User: The target is a DUF2605 domain-containing protein from Cyanophyceae.

Target sequence: MNHQADHTELLRTILKPLLEDFLYWFGRAKSLLENHDMPTLDTAEQADLLARIIGAHQEVMAAKTLFASLGEQVAVDLSVVNQWHQLVAECWTVSIAYHRSQDSTL

Starting nanobody: QVQLVESGGGLVQAGGSLRLSCAASGFTSGRPIMHWYRQAPGKEREWVAAISLSSGLAHYADSVKGRFTISRDNAKNTVYLQMNSLKPEDTAVYYCNVFEDYDDGTASDYWGQGTQVTVSS

The predicted pose of the binder on its target:
């Protein structure tokens, strides 16, 4: 196999599920932060996190659209993917803390 | 209903390795995140690692980075925690946890019963 074919399969196998995960979790976190106060954040922290989520969500949507439009053959800058990776961990943390605060029996 | 069963705990000397397993059944729709937590005697439960079952995206607590690896086998609905270079400070009951977040604003949050890991000097 040549390098180009190997890179295309790797991008499809790894990047596509990552973009779908990022899109899902940024969307869920955006909805939570828009509608509820997070127990682990003050007002300024929540506003900052929400702004970062909105920006990242738009970036992921654009990346997913471009990836699909170019036959799943377009790479994304790894430093940007790492930024999304770190942000999604923040999203998981606040979402879990929120839901556990709503159900003390869990 | 989701059920989680941990296994693989035991007694091991410092510097040794163990692999924990968490077998899961009864998943509902959503994008489950599988976690490992641990609780040492007299301490609060602490988060160790997480993996998305949808993408394989993984995260680690600073205290275990480079020593522990979380992985998944979706065909078996099983998550693994490979623990290398074990220290006495890693002694704890290790718990598997699954979290799902749903579009209707609800979530599910299930815990296993735990498996003991004891690291002797």
């Amino acid at each position: 196999m040549n390098h180009q074919a190997d890179h295309t399969e790797l991008l499809r196998t790894i990047l596509k599920p990552l973009l779908e995960d990022f899109l899902y979790w940024f969307g869920r976190a955006k909805s939570l932060l828009e509608n509820h106060d997070m127990p682990t954040l003050d007002t300024a922290e929540q506003a900052d996190l929400l702004a970062r989520i909105i920006g990242a969500h738009q970036e992921v949507m654009a990346a997913k659209t471009l990836f699909a439009s170019l036959g799943e053959q377009v790479a994304v800058d790894l430093s940007v993917v790492n930024q999304w990776h770190q942000l999604v961990a923040e999203c998981w943390t606040v979402s879990i803390a929120y839901h556990r605060s709503q159900d003390s029996t869990l | 209903q989701v059920q989680l069963v941990e296994s693989g705990g035991g007694l091991v000397q410092a510097g040794g390795s163990l692999r924990l397993s968490c077998a899961a059944s009864g998943f509902t729709s959503g994008r489950p995140i599988m976690h490992w937590y641990r609780q040492a005697p007299g301490k609060e439960r602490e988060w160790v690692a997480a993996i998305s079952l949808s993408s394989g995206l993984a995260h680690y607590a600073d205290s275990v980075k480079g020593r522990f690896t979380i992985s998944r086998d979706n065909a078996k609905n099983t998550v693994y925690l490979q623990m290398n270079s074990l220290k006495p400070e890693d002694t704890a009951v290790y718990y598997c946890n699954v979290f799902e977040d749903y579009d209707d604003g609800t979530a599910s949050d299930y815990w296993g019963q735990g498996t003991q890991v004891t690291v002797s000097s």

All structures and outcomes here are computed predictions, plausible but untested by experiment.

Numbering sequentially along each chain, what happens with the nanobody swaps I33W in CDR1 and F99N in CDR3?

Model: Predicted binding is far weaker. In the starting baseline, I33 rests against the target's W25 and W92, and F99 against its W25, I96 and H99. The new design cannot be placed reliably. Crowding at 33 or lost hydrophobic contact at 99 could be responsible, but the pair does not separate them.

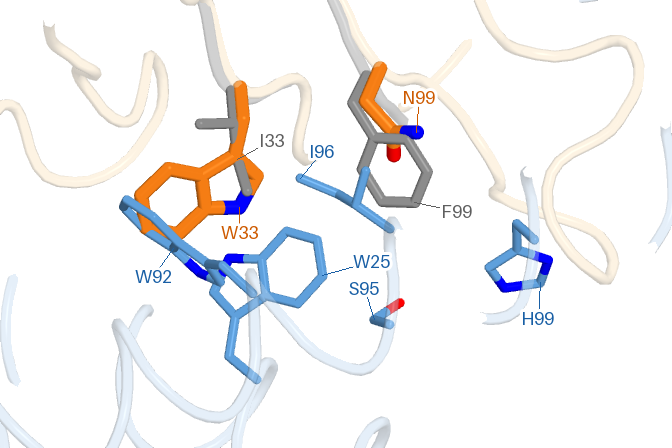
I33W and F99N laid onto the earlier pose near target W25, W92, I96 and H99, with old side chains gray, new ones orange and target residues blue. The close-ups each come from a single predicted structure, whose polar contacts are dashed; the description keeps to bonds found in a majority of the models.

User: What about D109S in CDR3?

Model: This design has much weaker predicted binding. D109 forms a salt bridge with target R100, which a neutral serine cannot do. No dependable pose emerges, so the importance of that charge is an inference.

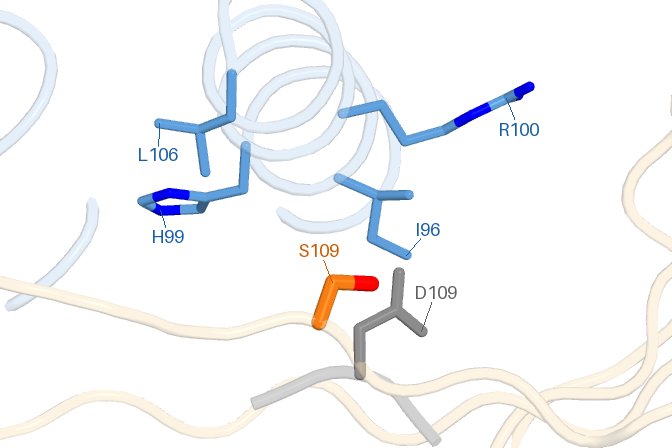
D109S with target I96, H99, R100 and L106.

User: How does S54L in CDR2 fare?

Model: Predicted binding is stronger, and S54L joins the baseline. Serine only grazes target P17 and D21, whereas leucine lies against D21, probably covering more surface. Elsewhere, binder D101 settles against target Y24 and R28, and a side-chain hydrogen bond to Y24 replaces a backbone one.

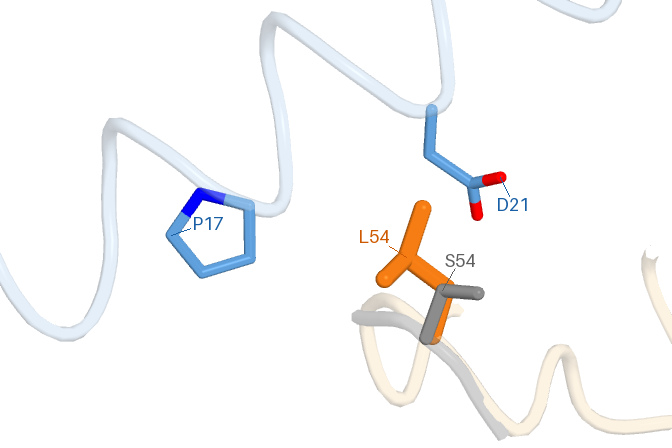
S54L beside target P17 and D21.

User: And L57I in the same loop?

Model: It makes predicted binding far weaker. Leucine nestles among target L18, F22 and H85. Isoleucine keeps those neighbors and adds V88 and W92, but binder A58 loses its backbone hydrogen bond to target H85. Branching closer to the backbone may shift the loop, costing more than the added contacts return.

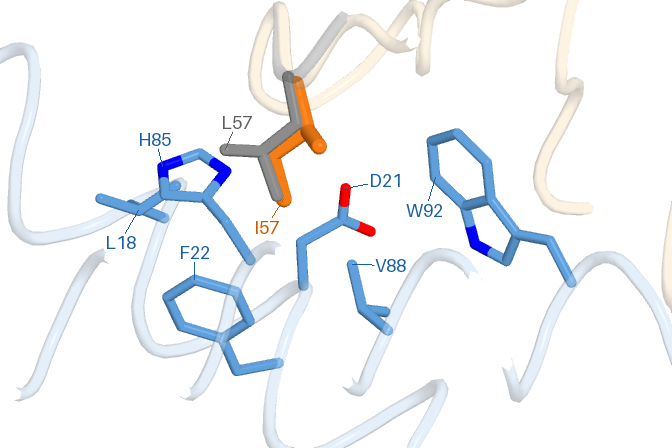
L57I among target L18, F22, H85, V88 and W92.

User: What does N97T in CDR3 do?

Model: Much weaker binding is predicted. N97 hydrogen-bonds to target R100, and the threonine design has no trustworthy pose. It is unclear whether that bond matters or the branched threonine simply fits poorly at the base of the loop.

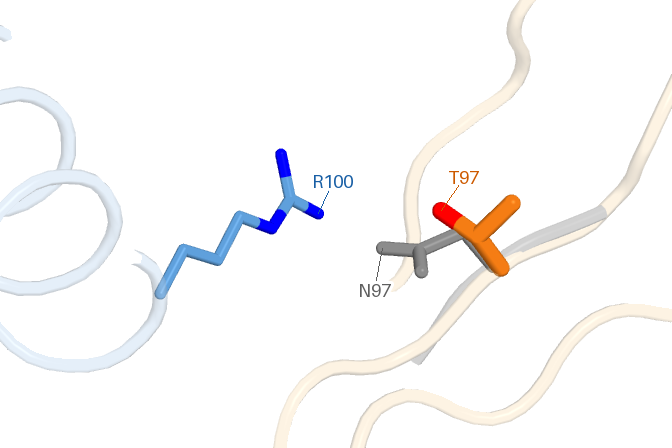
N97T laid onto the earlier pose beside target R100.

User: Suppose R31Y in CDR1 comes with A58V in CDR2.

Model: Together they leave predicted binding far weaker. R31 makes a salt bridge with target D21 and leans on Y24, while binder A58 has its backbone bond to target H85. The new design's placement is too uncertain to blame either swap.

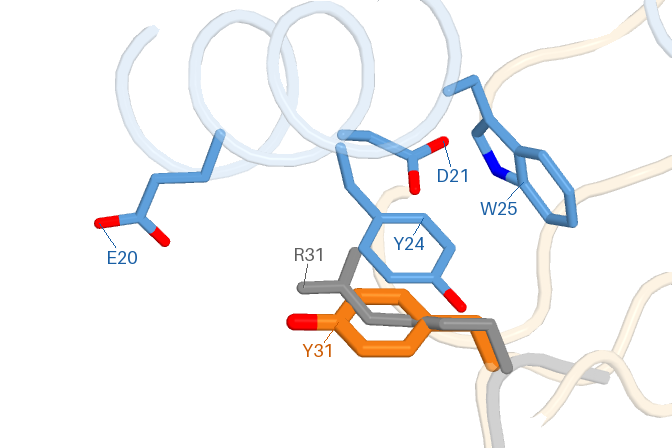
R31Y with target E20, D21, Y24 and W25.

User: And R31Y alone?

Model: Predicted binding is again far weaker, with no reliable pose, so the drop does not require A58V. Tyrosine lacks the positive charge that pairs with target D21, which may matter in this baseline.

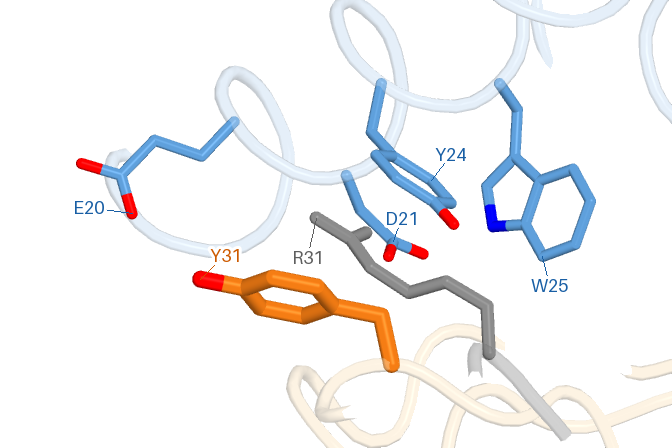
R31Y near target E20, D21, Y24 and W25.

User: What happens with D109E?

Model: The design is predicted to bind more strongly and becomes the baseline, keeping S54L. Glutamate retains the salt bridge to target R100, perhaps at a better angle given its extra reach. Alongside the serine result, this suggests an acid belongs here. Binder N97 loses its hydrogen bond to R100, so that bond appears dispensable in this setting.

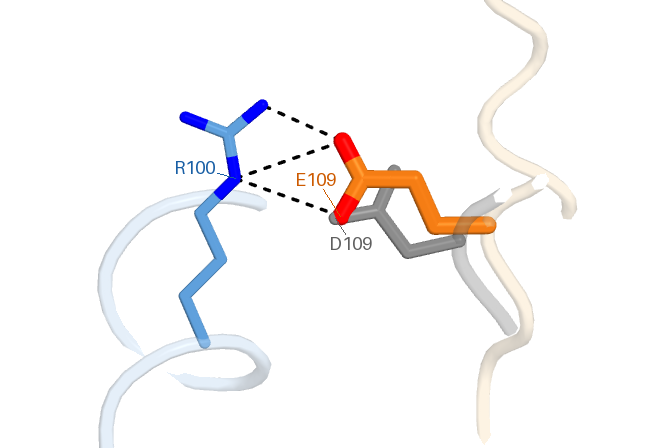
D109E beside target R100.

User: How about I33L?

Model: Predicted binding is essentially unchanged, and the baseline keeps I33. Both side chains touch target W25 and W92, which seem to accept either shape at this size.

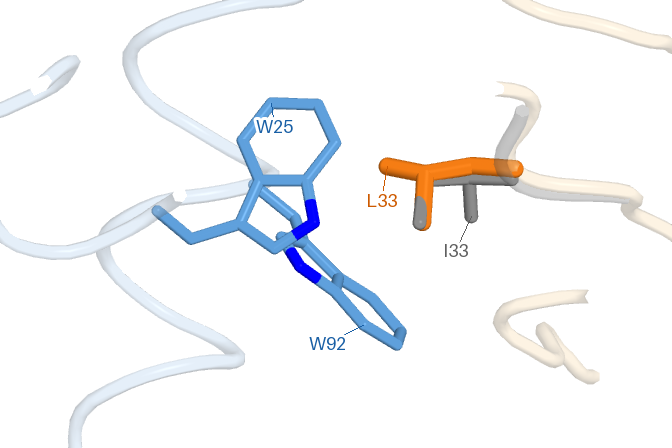
I33L with target W25 and W92.

User: What does R31Y do with E109 in place?

Model: It gives weaker predicted binding. Arginine pairs with target D21 and lies against Y24 and W25, while tyrosine keeps only Y24. Binder Y102 also loses its backbone hydrogen bond to target R28. These losses plausibly explain the decline.

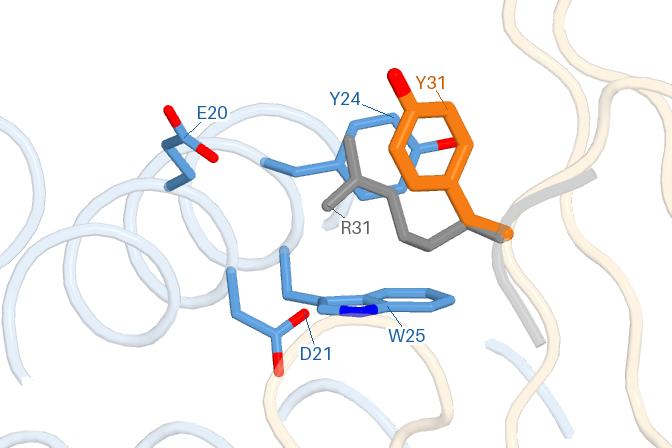
R31Y alongside target E20, D21, Y24 and W25.

User: And R31Y together with I33L?

Model: Predicted binding is weaker than the baseline's. L33 meets target W25 and W92 just as isoleucine does. Y31 gives up target D21 and Y24, sitting instead against W25, R28 and H99. Target R28 also loses its packing with binder D101 and its backbone bond with binder Y102. The single swaps point to tyrosine as the likelier cause.

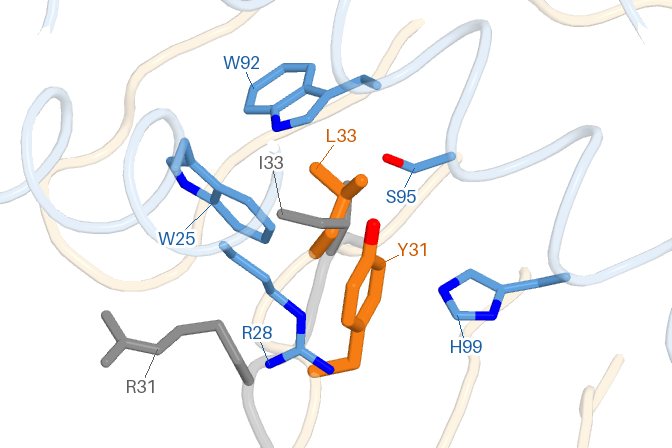
R31Y and I33L near target W25, R28, W92 and H99, with the old binder laid onto the new pose.

User: What about I33V?

Model: Weaker binding is predicted, so I33 stays. Valine still reaches target W25 and W92, and the contacts alone do not explain the result. Being a carbon smaller than isoleucine or leucine, it may fill the space less snugly.

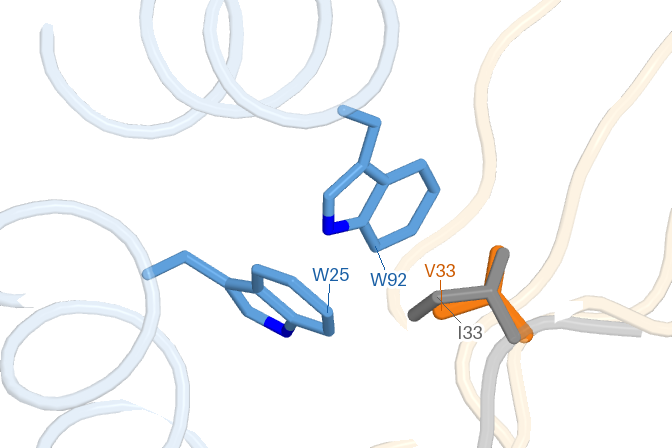
I33V beside target W25 and W92.

User: How do P32V in CDR1 and D103P in CDR3 fare together?

Model: Predicted binding is stronger, and both enter the baseline. Position 32 has no persistent target contact before or after. D103 only brushes target Y24 and R28, and proline makes no lasting contact. Elsewhere, binder L57 now reaches target W92. Because proline restricts the backbone, altered loop shape or flexibility is a reasonable guess, but neither swap can be credited alone.

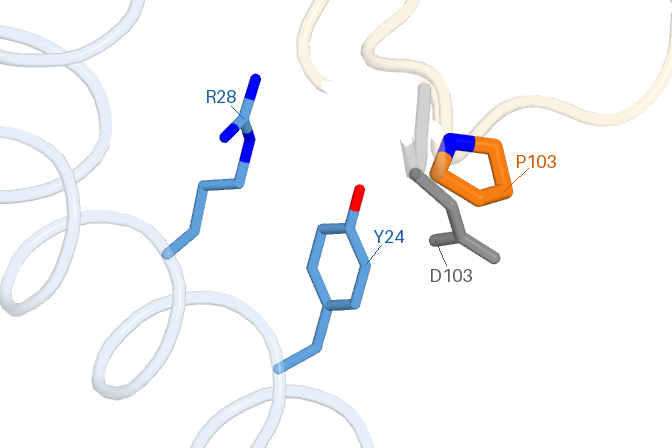
D103P with target Y24 and R28.

User: What does A107S in CDR3 change?

Model: Predicted binding stays about level, so A107 remains. Alanine already rests on target H99 and has a backbone hydrogen bond to it. Serine adds a side-chain bond, and binder E109 also comes against that histidine. The new bond may only repay the cost of separating the hydroxyl from water.

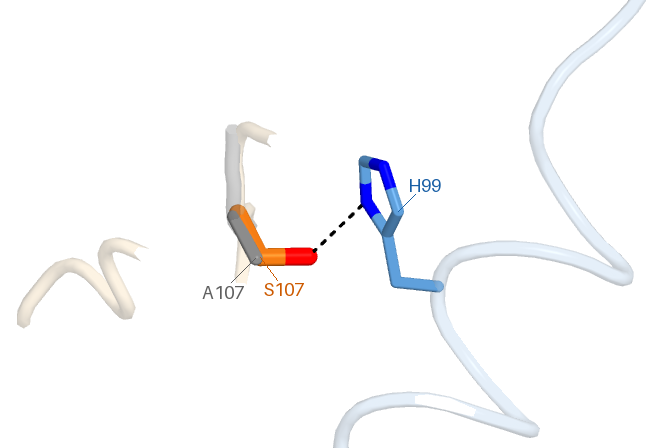
A107S beside target H99.

User: And the binder swap F99L?

Model: Predicted binding becomes far weaker. Phenylalanine spans target W25, S95, I96 and H99, whereas leucine scarcely reaches I96. Binder A107 also loses its backbone bond to target H99. Hydrophobicity alone seems insufficient here, with the broad ring apparently needed to fill the site.

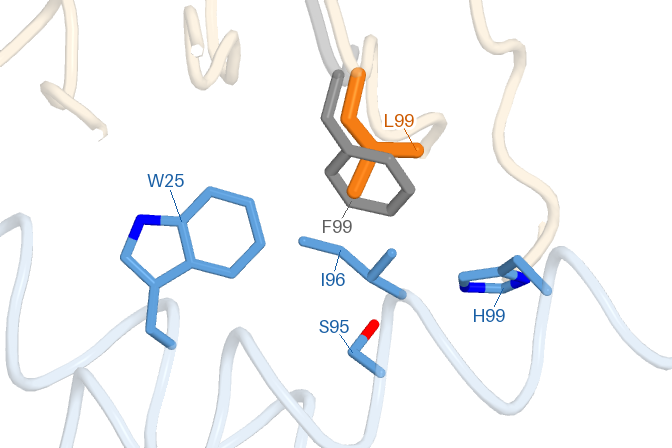
F99L among target W25, S95, I96 and H99.

User: How does R31Y do in the baseline carrying V32 and P103?

Model: Here predicted binding is about the same, and R31 is retained. Tyrosine keeps contact with target Y24 and W25 and trades the D21 salt bridge for a hydrogen bond to E20. Binder L54 gains contact with target E20, while binder L57 loses target W92. The new contacts may offset the losses, so this swap's cost appears to depend on the surrounding design.

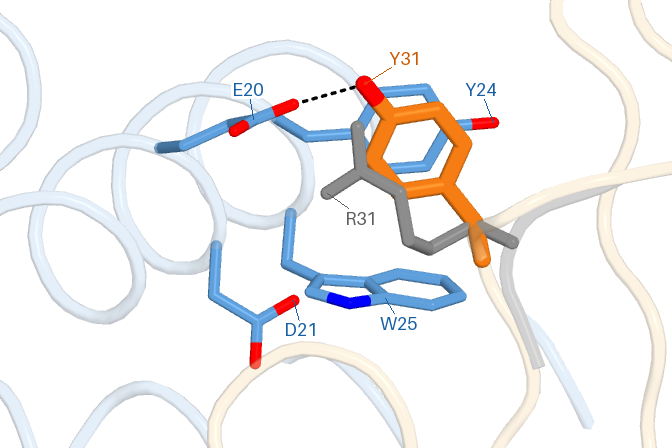
R31Y with target E20, D21, Y24 and W25.

User: What about S108A in CDR3?

Model: It makes little difference to predicted binding and is not carried forward. Either residue only skims target H99, suggesting the hydroxyl contributes little. Binder A107 loses its backbone bond to that histidine at no evident cost.

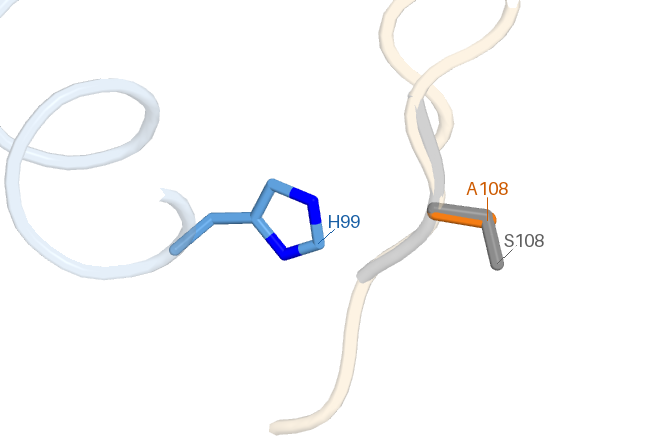
S108A near target H99.

User: And L54Q?

Model: Predicted binding holds roughly steady, and L54 stays. Glutamine lies against target D21 as leucine does. Since serine does less well than leucine, reach may matter more here than hydrophobicity.

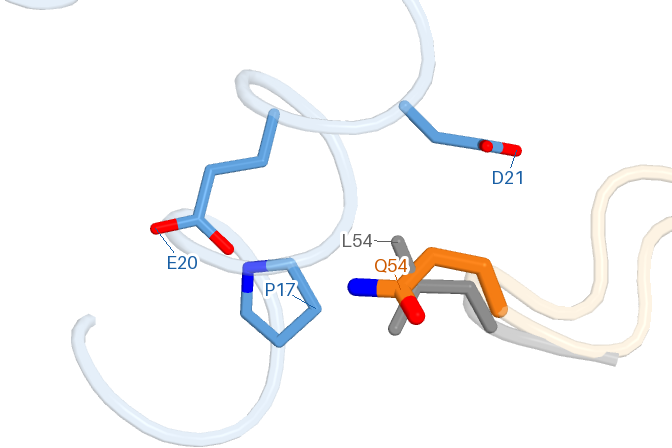
L54Q with target P17, E20 and D21.

User: Which design is best overall?

Model: The one carrying P32V, S54L, D103P and D109E. Its predicted binding is far stronger than the starting nanobody's, and its interface is modelled with confidence.

Final sequence: QVQLVESGGGLVQAGGSLRLSCAASGFTSGRVIMHWYRQAPGKEREWVAAISLLSGLAHYADSVKGRFTISRDNAKNTVYLQMNSLKPEDTAVYYCNVFEDYPDGTASEYWGQGTQVTVSS

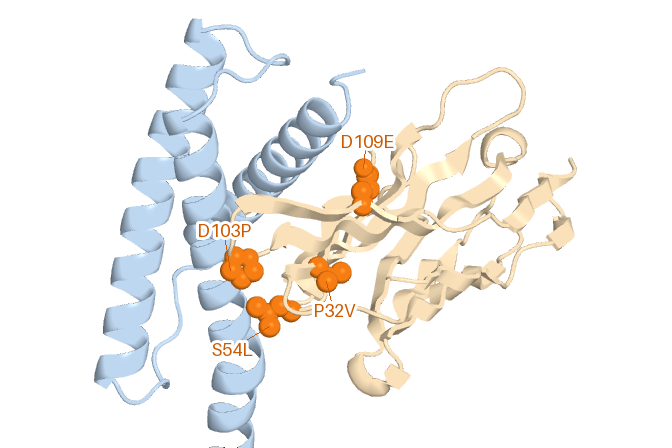
The whole final complex, with the target pale blue, the binder pale orange and side chains that differ from the start as orange spheres.

User: What does this target want from a binder?

Model: The predictions favor closely fitted hydrophobic side chains against its helices. That means phenylalanine at binder position 99, isoleucine or leucine at 33 against target W25 and W92, and leucine at 57 against target L18, F22 and H85.

Around these, they favor an acid at 109 for target R100, preferably glutamate, and a longer side chain such as leucine or glutamine at 54. Arginine at 31, facing target D21, is more dependable than tyrosine, and V32 and P103 are favored as a pair. The modelled interface also uses binder S52 and S55 to bond with target D21, binder H59 with target H85, binder Y37 with target R100, and binder D101 with target Y24 and R28, though no swap tests these.

The predictions argue against shrinking 33 to valine, removing the ring at 99 or the charge at 109, and placing isoleucine at 57 or threonine at 97.